# Design review of an antibody Fv against tetratricopeptide repeat domain 32

The target is tetratricopeptide repeat domain 32 from Boreoeutheria: MEGRQEQERQKTLALAQARFQKGEYIEAEALYSAYIRQCACAAAVGTSPRSKCSPKDLATAYNNRGQIKYFRVDFDDAMDDYTSAIQVQPNFEVPYYNRGLILYRLGYFDEALEDFKKVLDLNPGFHDATLSSKQTILDKEEKQRRNPKKKSLKNLT

The starting Fv, numbered sequentially along each chain: VH: QVQLLESGGGLVQPGGSLRLSCAASGFTFDSLLMSWVRQAPGKGLEWVSGILLNVDTTYYADSVKGRFTISRDNSKNTLYLQMNSLRAEDTAVYYCARGSYESTSANPFAYWGQGTLVTVSS VL: QSVLTQPPSASGTPGQRVTISCSGSSSKLRIMRISWYQQLPGTAPKLLIYKNNKRPSGVPDRFSGSKSGTSASLAISGLQSEDEADYYCSARVNPDSPYVFGGGTKLTVL

A model of the two together, with the target as the first chain:
Amino acid sequence: MEGRQEQERQKTLALAQARFQKGEYIEAEALYSAYIRQCACAAAVGTSPRSKCSPKDLATAYNNRGQIKYFRVDFDDAMDDYTSAIQVQPNFEVPYYNRGLILYRLGYFDEALEDFKKVLDLNPGFHDATLSSKQTILDKEEKQRRNPKKKSLKNLT
Amino acid sequence: QVQLLESGGGLVQPGGSLRLSCAASGFTFDSLLMSWVRQAPGKGLEWVSGILLNVDTTYYADSVKGRFTISRDNSKNTLYLQMNSLRAEDTAVYYCARGSYESTSANPFAYWGQGTLVTVSS
Amino acid sequence: QSVLTQPPSASGTPGQRVTISCSGSSSKLRIMRISWYQQLPGTAPKLLIYKNNKRPSGVPDRFSGSKSGTSASLAISGLQSEDEADYYCSARVNPDSPYVFGGGTKLTVL
């Protein structure tokens, strides 16, 4: 029973990955959701010692489903999936990077920088996080320059 | 229909131990998160501990770290809270709670038990 | 720990609209998902609102949630005497904070 359930989950995940790589996102999303549900399912009358999912595999499923949602600009739902990947596997750097991109696009620069910093703490060679950090700092400084505070009016008095 | 039933509460002296149980039943495919939430008499709700059922990742409030252990019995669909080194401030009704959605980050507690009272008193 | 702040009490008369606020001190409030719970006397909490403004099946549409700037709100329109209860907001701060509950608001229906 338990070995068959694990094989079925691994088959579901492998199919999801294959569809995702082919750009078949509707099918890939359904398969990632099925994998996540298979990990959550207690319908077999309670949990067994062998029903645990790999934290890395579950985090991968959340992350990749989040990317599909990101591609269709479902940022709230994508952020939920990236955060779920982080909660399942906190030392997996990729969902931090992906969530940082959403935060950057929404203009939450300090929050984006926090996520990009975590990426680089976990994987210093993550080139895109270095570049995105630099761009976020530049855009934060540009936003501050375009919207100066009103302190100069008070200083004239 | 999801049903949660807590048991194992009672009176215990400071420094003592109790193990709480939450028997879960019903049909759900949409959440991995279960938690313990407590409420001291006349006070508000306080989250205590949580577990992601199928990966067994665990989380604790700072007030209970090192003293409480969340676990599950894989054969009985039962969640446990082992409480050691109990203190007077641990006196509360302890609720078992479960989410109803696929995402753990936005997964509120849609299902609650009725609670079990723990009293820590000399 | 980061605290969600609620007024300790609120009141209204039947038929009126009442709003209960929930605010946090953390800069991460902008990415927090706010939930609201109703607790009737002597009972377990019941989920009213999740993801800031979504209602579970079975919750009347006179309960609504919103989030703006640094605060969230629960609104109850068409107030009824059975709405007299304690109301709690809660959040899970992304990415890794534990769940946090507000201190609760006791709603009295006059």

All structures and binding effects described here are computational predictions, with no experimental measurement behind them.

Trial 1. VH N54A replaces a CDR-H2 asparagine that rests against target Cys39, hydrogen-bonds to its backbone and makes a backbone-to-backbone bond with target Cys53. The replacement is predicted to be advantageous and is carried forward. Ala54 keeps the packing and the Cys53 bond, while VH Arg72 gains a hydrogen bond to the target Ala43 backbone and VL Arg33 a salt bridge with target Asp77. A snug fit probably matters more here than the lost side-chain bond.

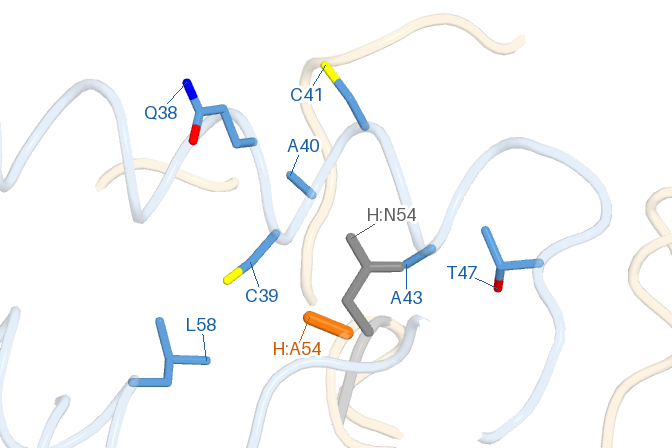
VH N54A near target Cys39, Ala43 and Leu58, with the old side chain gray, the new one orange and target residues blue. These views use one predicted model apiece and draw its polar contacts as dashes; the text goes by what most predictions agree on, which may be fewer bonds.

Trial 2. VH A54Y and D56Q together replace that alanine and an aspartate that forms a salt bridge with target Lys52. The prediction is that the pair is damaging, so neither is kept. Tyr54 lies against target Ala43, Leu58 and Val88, giving up Cys39 and Cys53, and Gln56 only grazes Lys52. Added bulk, lost charge or both could be responsible.

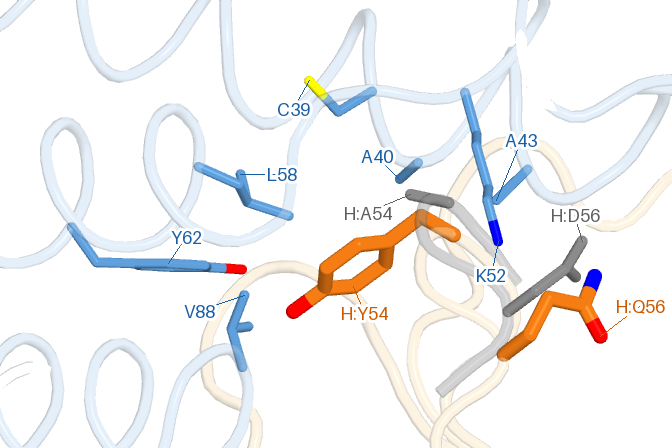
VH A54Y and D56Q with target Cys39, Ala43, Lys52, Leu58 and Val88.

Trial 3. VL D96P changes a CDR-L3 aspartate with no lasting target contact. This is predicted to be advantageous, and it joins the best design so far. Pro96 meets target Pro90, and neighboring VL Pro95 gains contact with target Thr83. On VH, Val55 and Thr104 now pack against target Val88 and Gln87, respectively. Proline may help by stiffening the loop and offering a nonpolar surface in place of an unpaired charge.

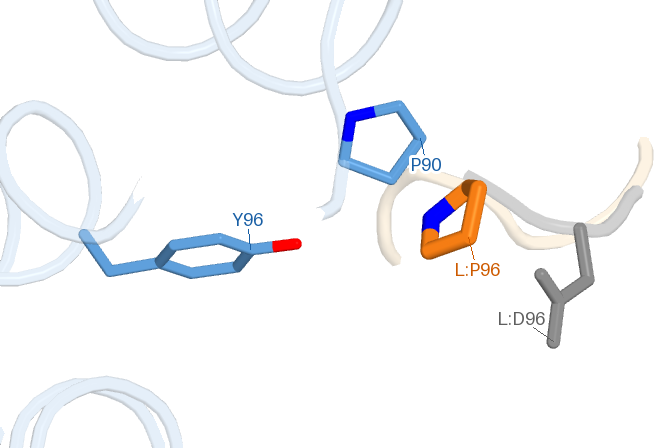
VL D96P with target Pro90 and Tyr96.

Trial 4. VH D30E lengthens a CDR-H1 side chain that brushes target Arg37, Ala40, Cys41 and Ala44. It is predicted to be tolerated, leaving the best design so far unchanged. Glu30 settles against Cys41, but CDR-H3 loses hydrogen bonds to target Tyr62, Arg65 and Ser84. The contacts do not explain why those losses cost so little.

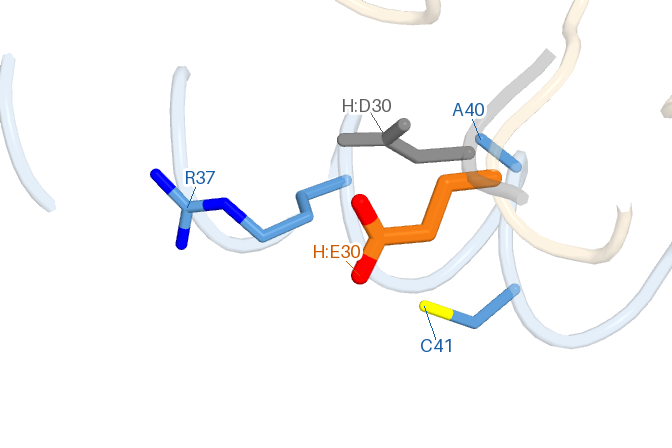
VH D30E with target Arg37, Ala40 and Cys41.

Trial 5. VL S27A removes a CDR-L1 hydroxyl that hydrogen-bonds to target Glu111. The model predicts a tolerated replacement, which is not adopted. Ala27 hardly reaches Glu111, and VL Lys28 comes near the like charge of target Arg99. The serine's bond seems dispensable, perhaps because water can satisfy the glutamate. VL Pro96 also leaves target Pro90, suggesting that this contact is not the whole explanation for trial 3.

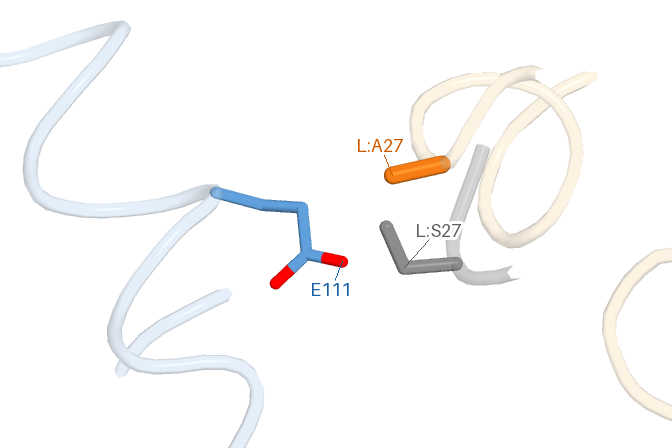
VL S27A with target Glu111.

Trial 6. VH A54K puts lysine in place of the alanine that sits against target Cys39 and bonds through its backbone to target Cys53. The result is predicted to be severely damaging, and alanine stays. The complex cannot be modelled reliably, so there are no new contacts to interpret. A long, charged side chain may not fit a site where alanine does better than asparagine.

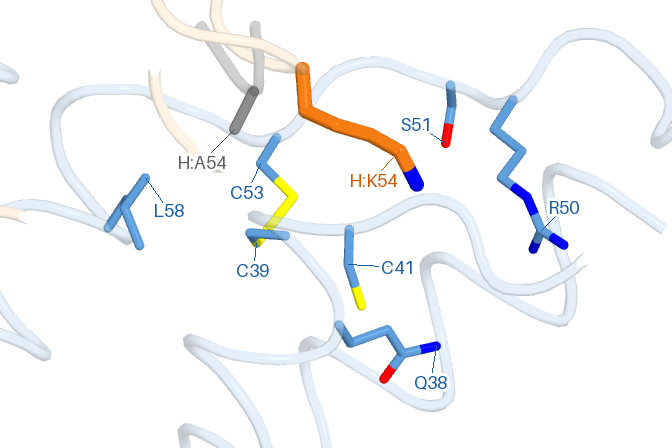
VH A54K with target Cys39, Arg50, Cys53 and Leu58.

Trial 7. VL R30S shortens a CDR-L1 arginine that leans on target Tyr108. Serine is predicted to be tolerated, though it is not carried forward. It still touches Tyr108, and VL Arg33 adds a hydrogen bond to the target Asp76 backbone. Neither the arginine's length nor its charge appears necessary.

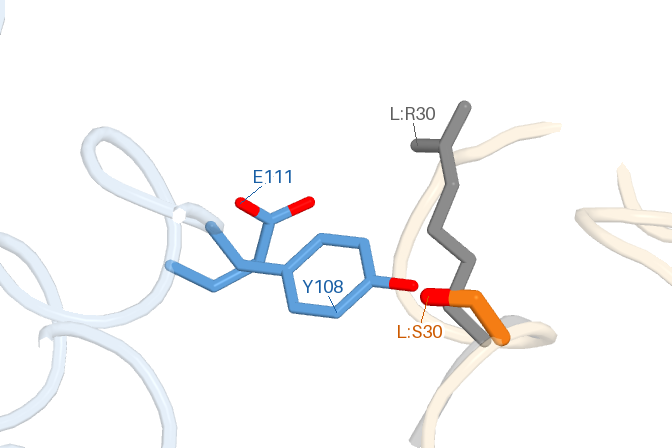
VL R30S with target Tyr108 and Glu111.

Trial 8. VL Y99I replaces a CDR-L3 tyrosine in only glancing contact with target Gln87. The change is predicted to be tolerated, and tyrosine is retained. Ile99 makes no steady target contact. VH Ser105 gains a hydrogen bond to the target Asp80 backbone, while VH Leu52 loses touch with Gln87. In this arrangement the tyrosine probably has little to lose.

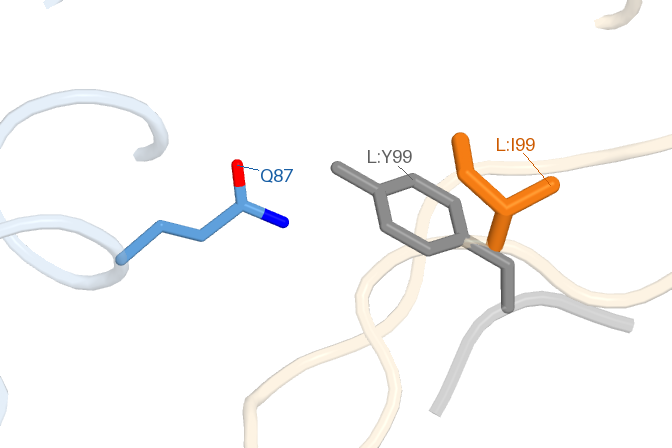
VL Y99I with target Gln87.

Trial 9. VH Y101F takes the hydroxyl off a CDR-H3 tyrosine that lies against target Arg37 and Ala40 and bonds through its backbone to target Tyr62. This too is predicted to be tolerated and is not kept. Phe101 preserves both packing contacts, although the backbone bond disappears. The shared ring likely supplies most of what this side chain contributes.

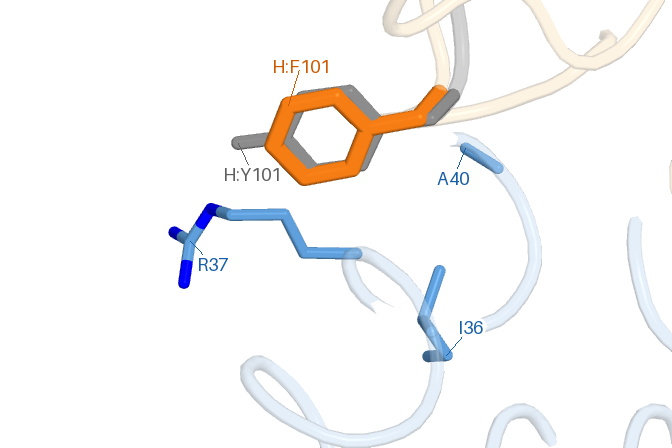
VH Y101F with target Ile36, Arg37 and Ala40.

Trial 10. VH S105L and A106I enlarge two CDR-H3 residues. Ser105 only skims target Asp80, Thr83 and Ser84, and Ala106 skims Asp80. Together the replacements are predicted to be advantageous, and both are carried forward. Leu105 packs against Ser84 and Gln87, and Ile106 against Asp80. VL Arg92 gains hydrogen bonds to Ser84 and the Asp80 backbone, while VH Leu52, Val55 and Tyr101 each lose a contact. The larger side chains plausibly fill space along this target helix, but their separate contributions are unknown.

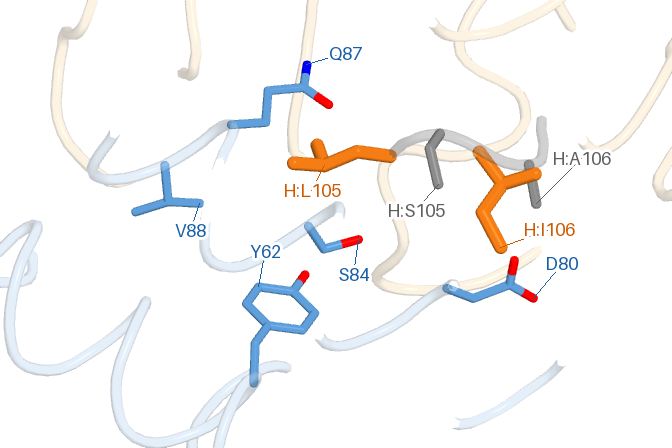
VH S105L and A106I with target Asp80, Ser84 and Gln87, the old binder laid onto the new pose.

Trial 11. VL Y99I is now made in the design carrying VH Leu105 and Ile106, where VL Tyr99 hydrogen-bonds to target Gln87. Here it is predicted to be damaging, and tyrosine remains. Ile99 again has no stable contact, and new bonds from VH Asn74 and Ser103 do not make up for it. The contrast with trial 8 suggests that the tyrosine matters once it is positioned to bond with Gln87.

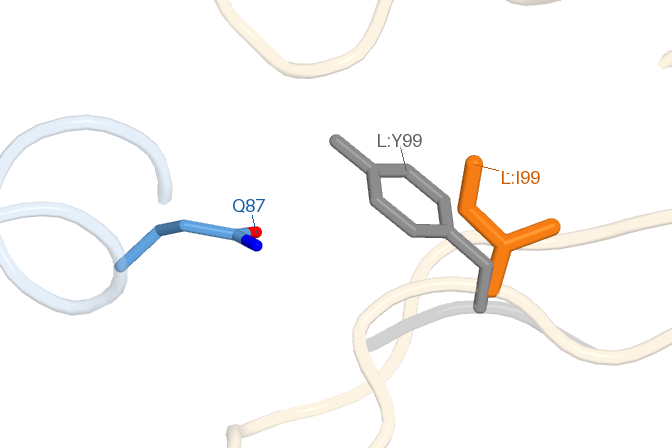
VL Y99I with target Gln87.

Trial 12. VL R92H replaces a CDR-L3 arginine that packs against target Thr83 and hydrogen-bonds to target Ser84, Gln87 and the Asp80 backbone. A damaging effect is predicted, so arginine stays. His92 engages only Gln87. VL Tyr99 loses its bond to that residue, and VL Arg33 its salt bridge with target Asp77. Histidine probably lacks the reach and the multiple donors needed to span two helical turns.

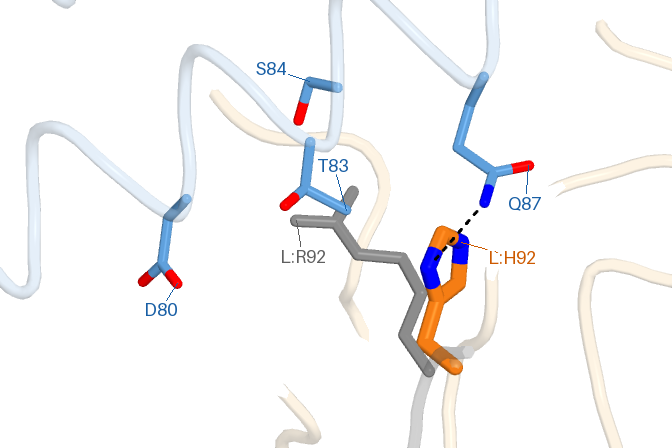
VL R92H with target Asp80, Thr83, Ser84 and Gln87.

Trial 13. VL R30F substitutes an aromatic ring for the arginine resting on target Tyr108. It is predicted to be tolerated, and the best design so far stands. Phe30 neither stacks on Tyr108 nor finds another steady partner. Taken with the serine result, this suggests that the position contributes little.

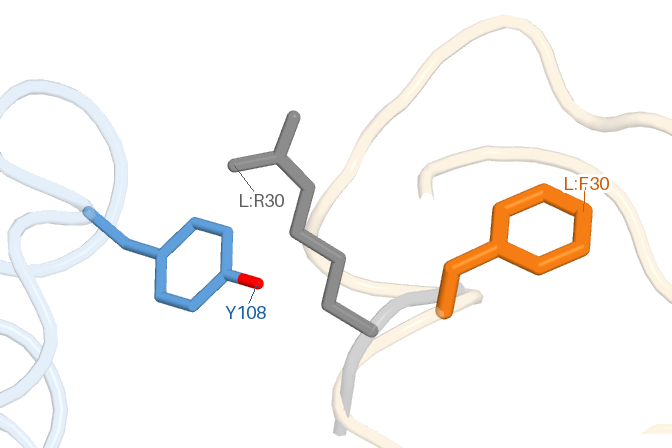
VL R30F with target Tyr108.

Trial 14. VH L105V shortens the leucine that packs against target Ser84 and Gln87. Valine is predicted to be severely damaging and is not adopted. It contacts target Thr83 instead, and VL Arg92 loses its hold on target Asp80, Thr83 and Ser84. New hydrogen bonds from VH Ser103 and Thr104 do not compensate. Being nonpolar is apparently not enough: valine's shorter, beta-branched shape may unsettle the loop and the nearby arginine.

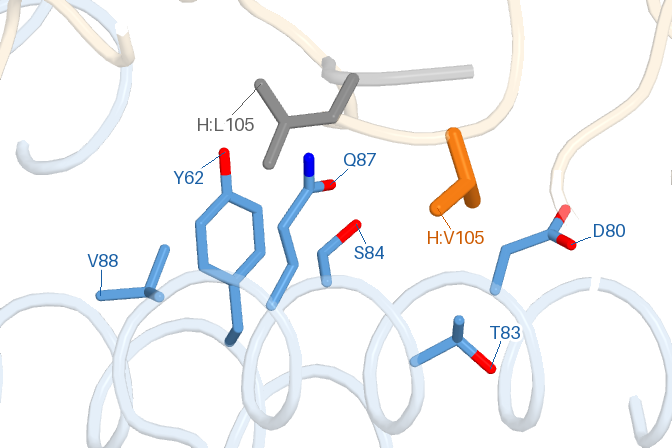
VH L105V with target Asp80, Thr83, Ser84 and Gln87.

Trial 15. VH L32M changes a CDR-H1 leucine in contact with target Ala40. The prediction is that methionine is tolerated, and leucine is kept. Met32 makes the same contact, presumably because either nonpolar side chain can cover this small patch.

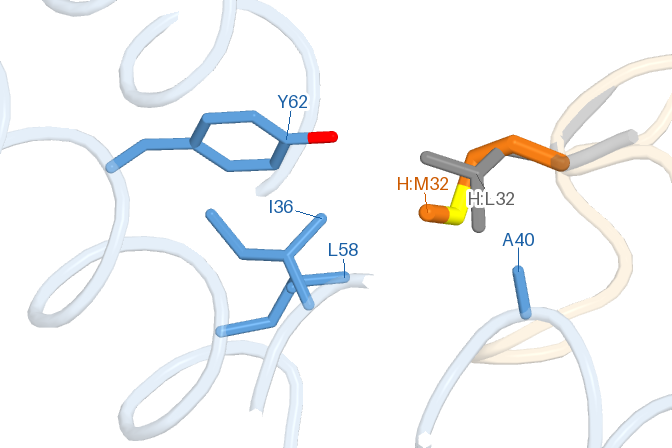
VH L32M with target Ile36, Ala40, Leu58 and Tyr62.

The overall best design carries VH N54A, S105L and A106I with VL D96P. It is predicted to be far better than the start, and its interface is modelled with confidence.

Its sequence is: VH: QVQLLESGGGLVQPGGSLRLSCAASGFTFDSLLMSWVRQAPGKGLEWVSGILLAVDTTYYADSVKGRFTISRDNSKNTLYLQMNSLRAEDTAVYYCARGSYESTLINPFAYWGQGTLVTVSS VL: QSVLTQPPSASGTPGQRVTISCSGSSSKLRIMRISWYQQLPGTAPKLLIYKNNKRPSGVPDRFSGSKSGTSASLAISGLQSEDEADYYCSARVNPPSPYVFGGGTKLTVL

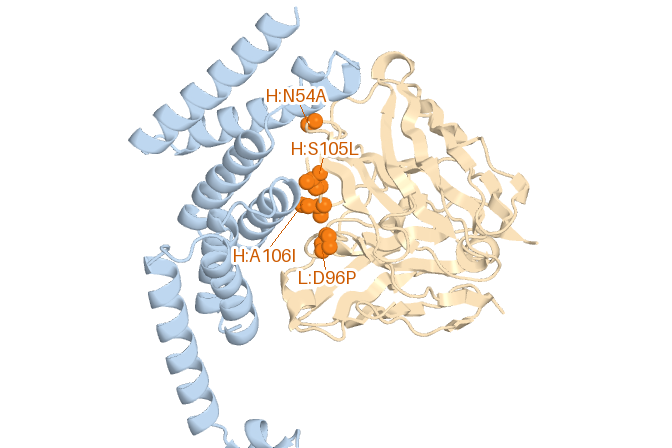
The final complex, with the target pale blue, the binder pale orange and side chains that differ from the start as orange spheres.

The predictions favor a binder centered on the target helix bearing Asp80, Thr83, Ser84 and Gln87. This face suits close nonpolar packing from VH Leu105 and Ile106, combined with hydrogen bonds from the long VL Arg92 and from VL Tyr99. Beside target Cys39 and Cys53 they favor a small residue, alanine at VH 54, and near target Pro90 they favor proline over aspartate at VL 96.

Salt bridges complete the modelled interface: VL Arg33 with target Asp77 and Asp80, VL Lys28 with target Glu114, and VH Asp56 with target Lys52. None of these three binder residues is tested alone. VH 30, 32 and 101 and VL 27 and 30 accept the replacements tried without predicted gain. The predictions argue against lysine at VH 54, Tyr54 combined with Gln56 on VH, valine at VH 105, histidine at VL 92, and removing VL Tyr99 once it bonds to target Gln87.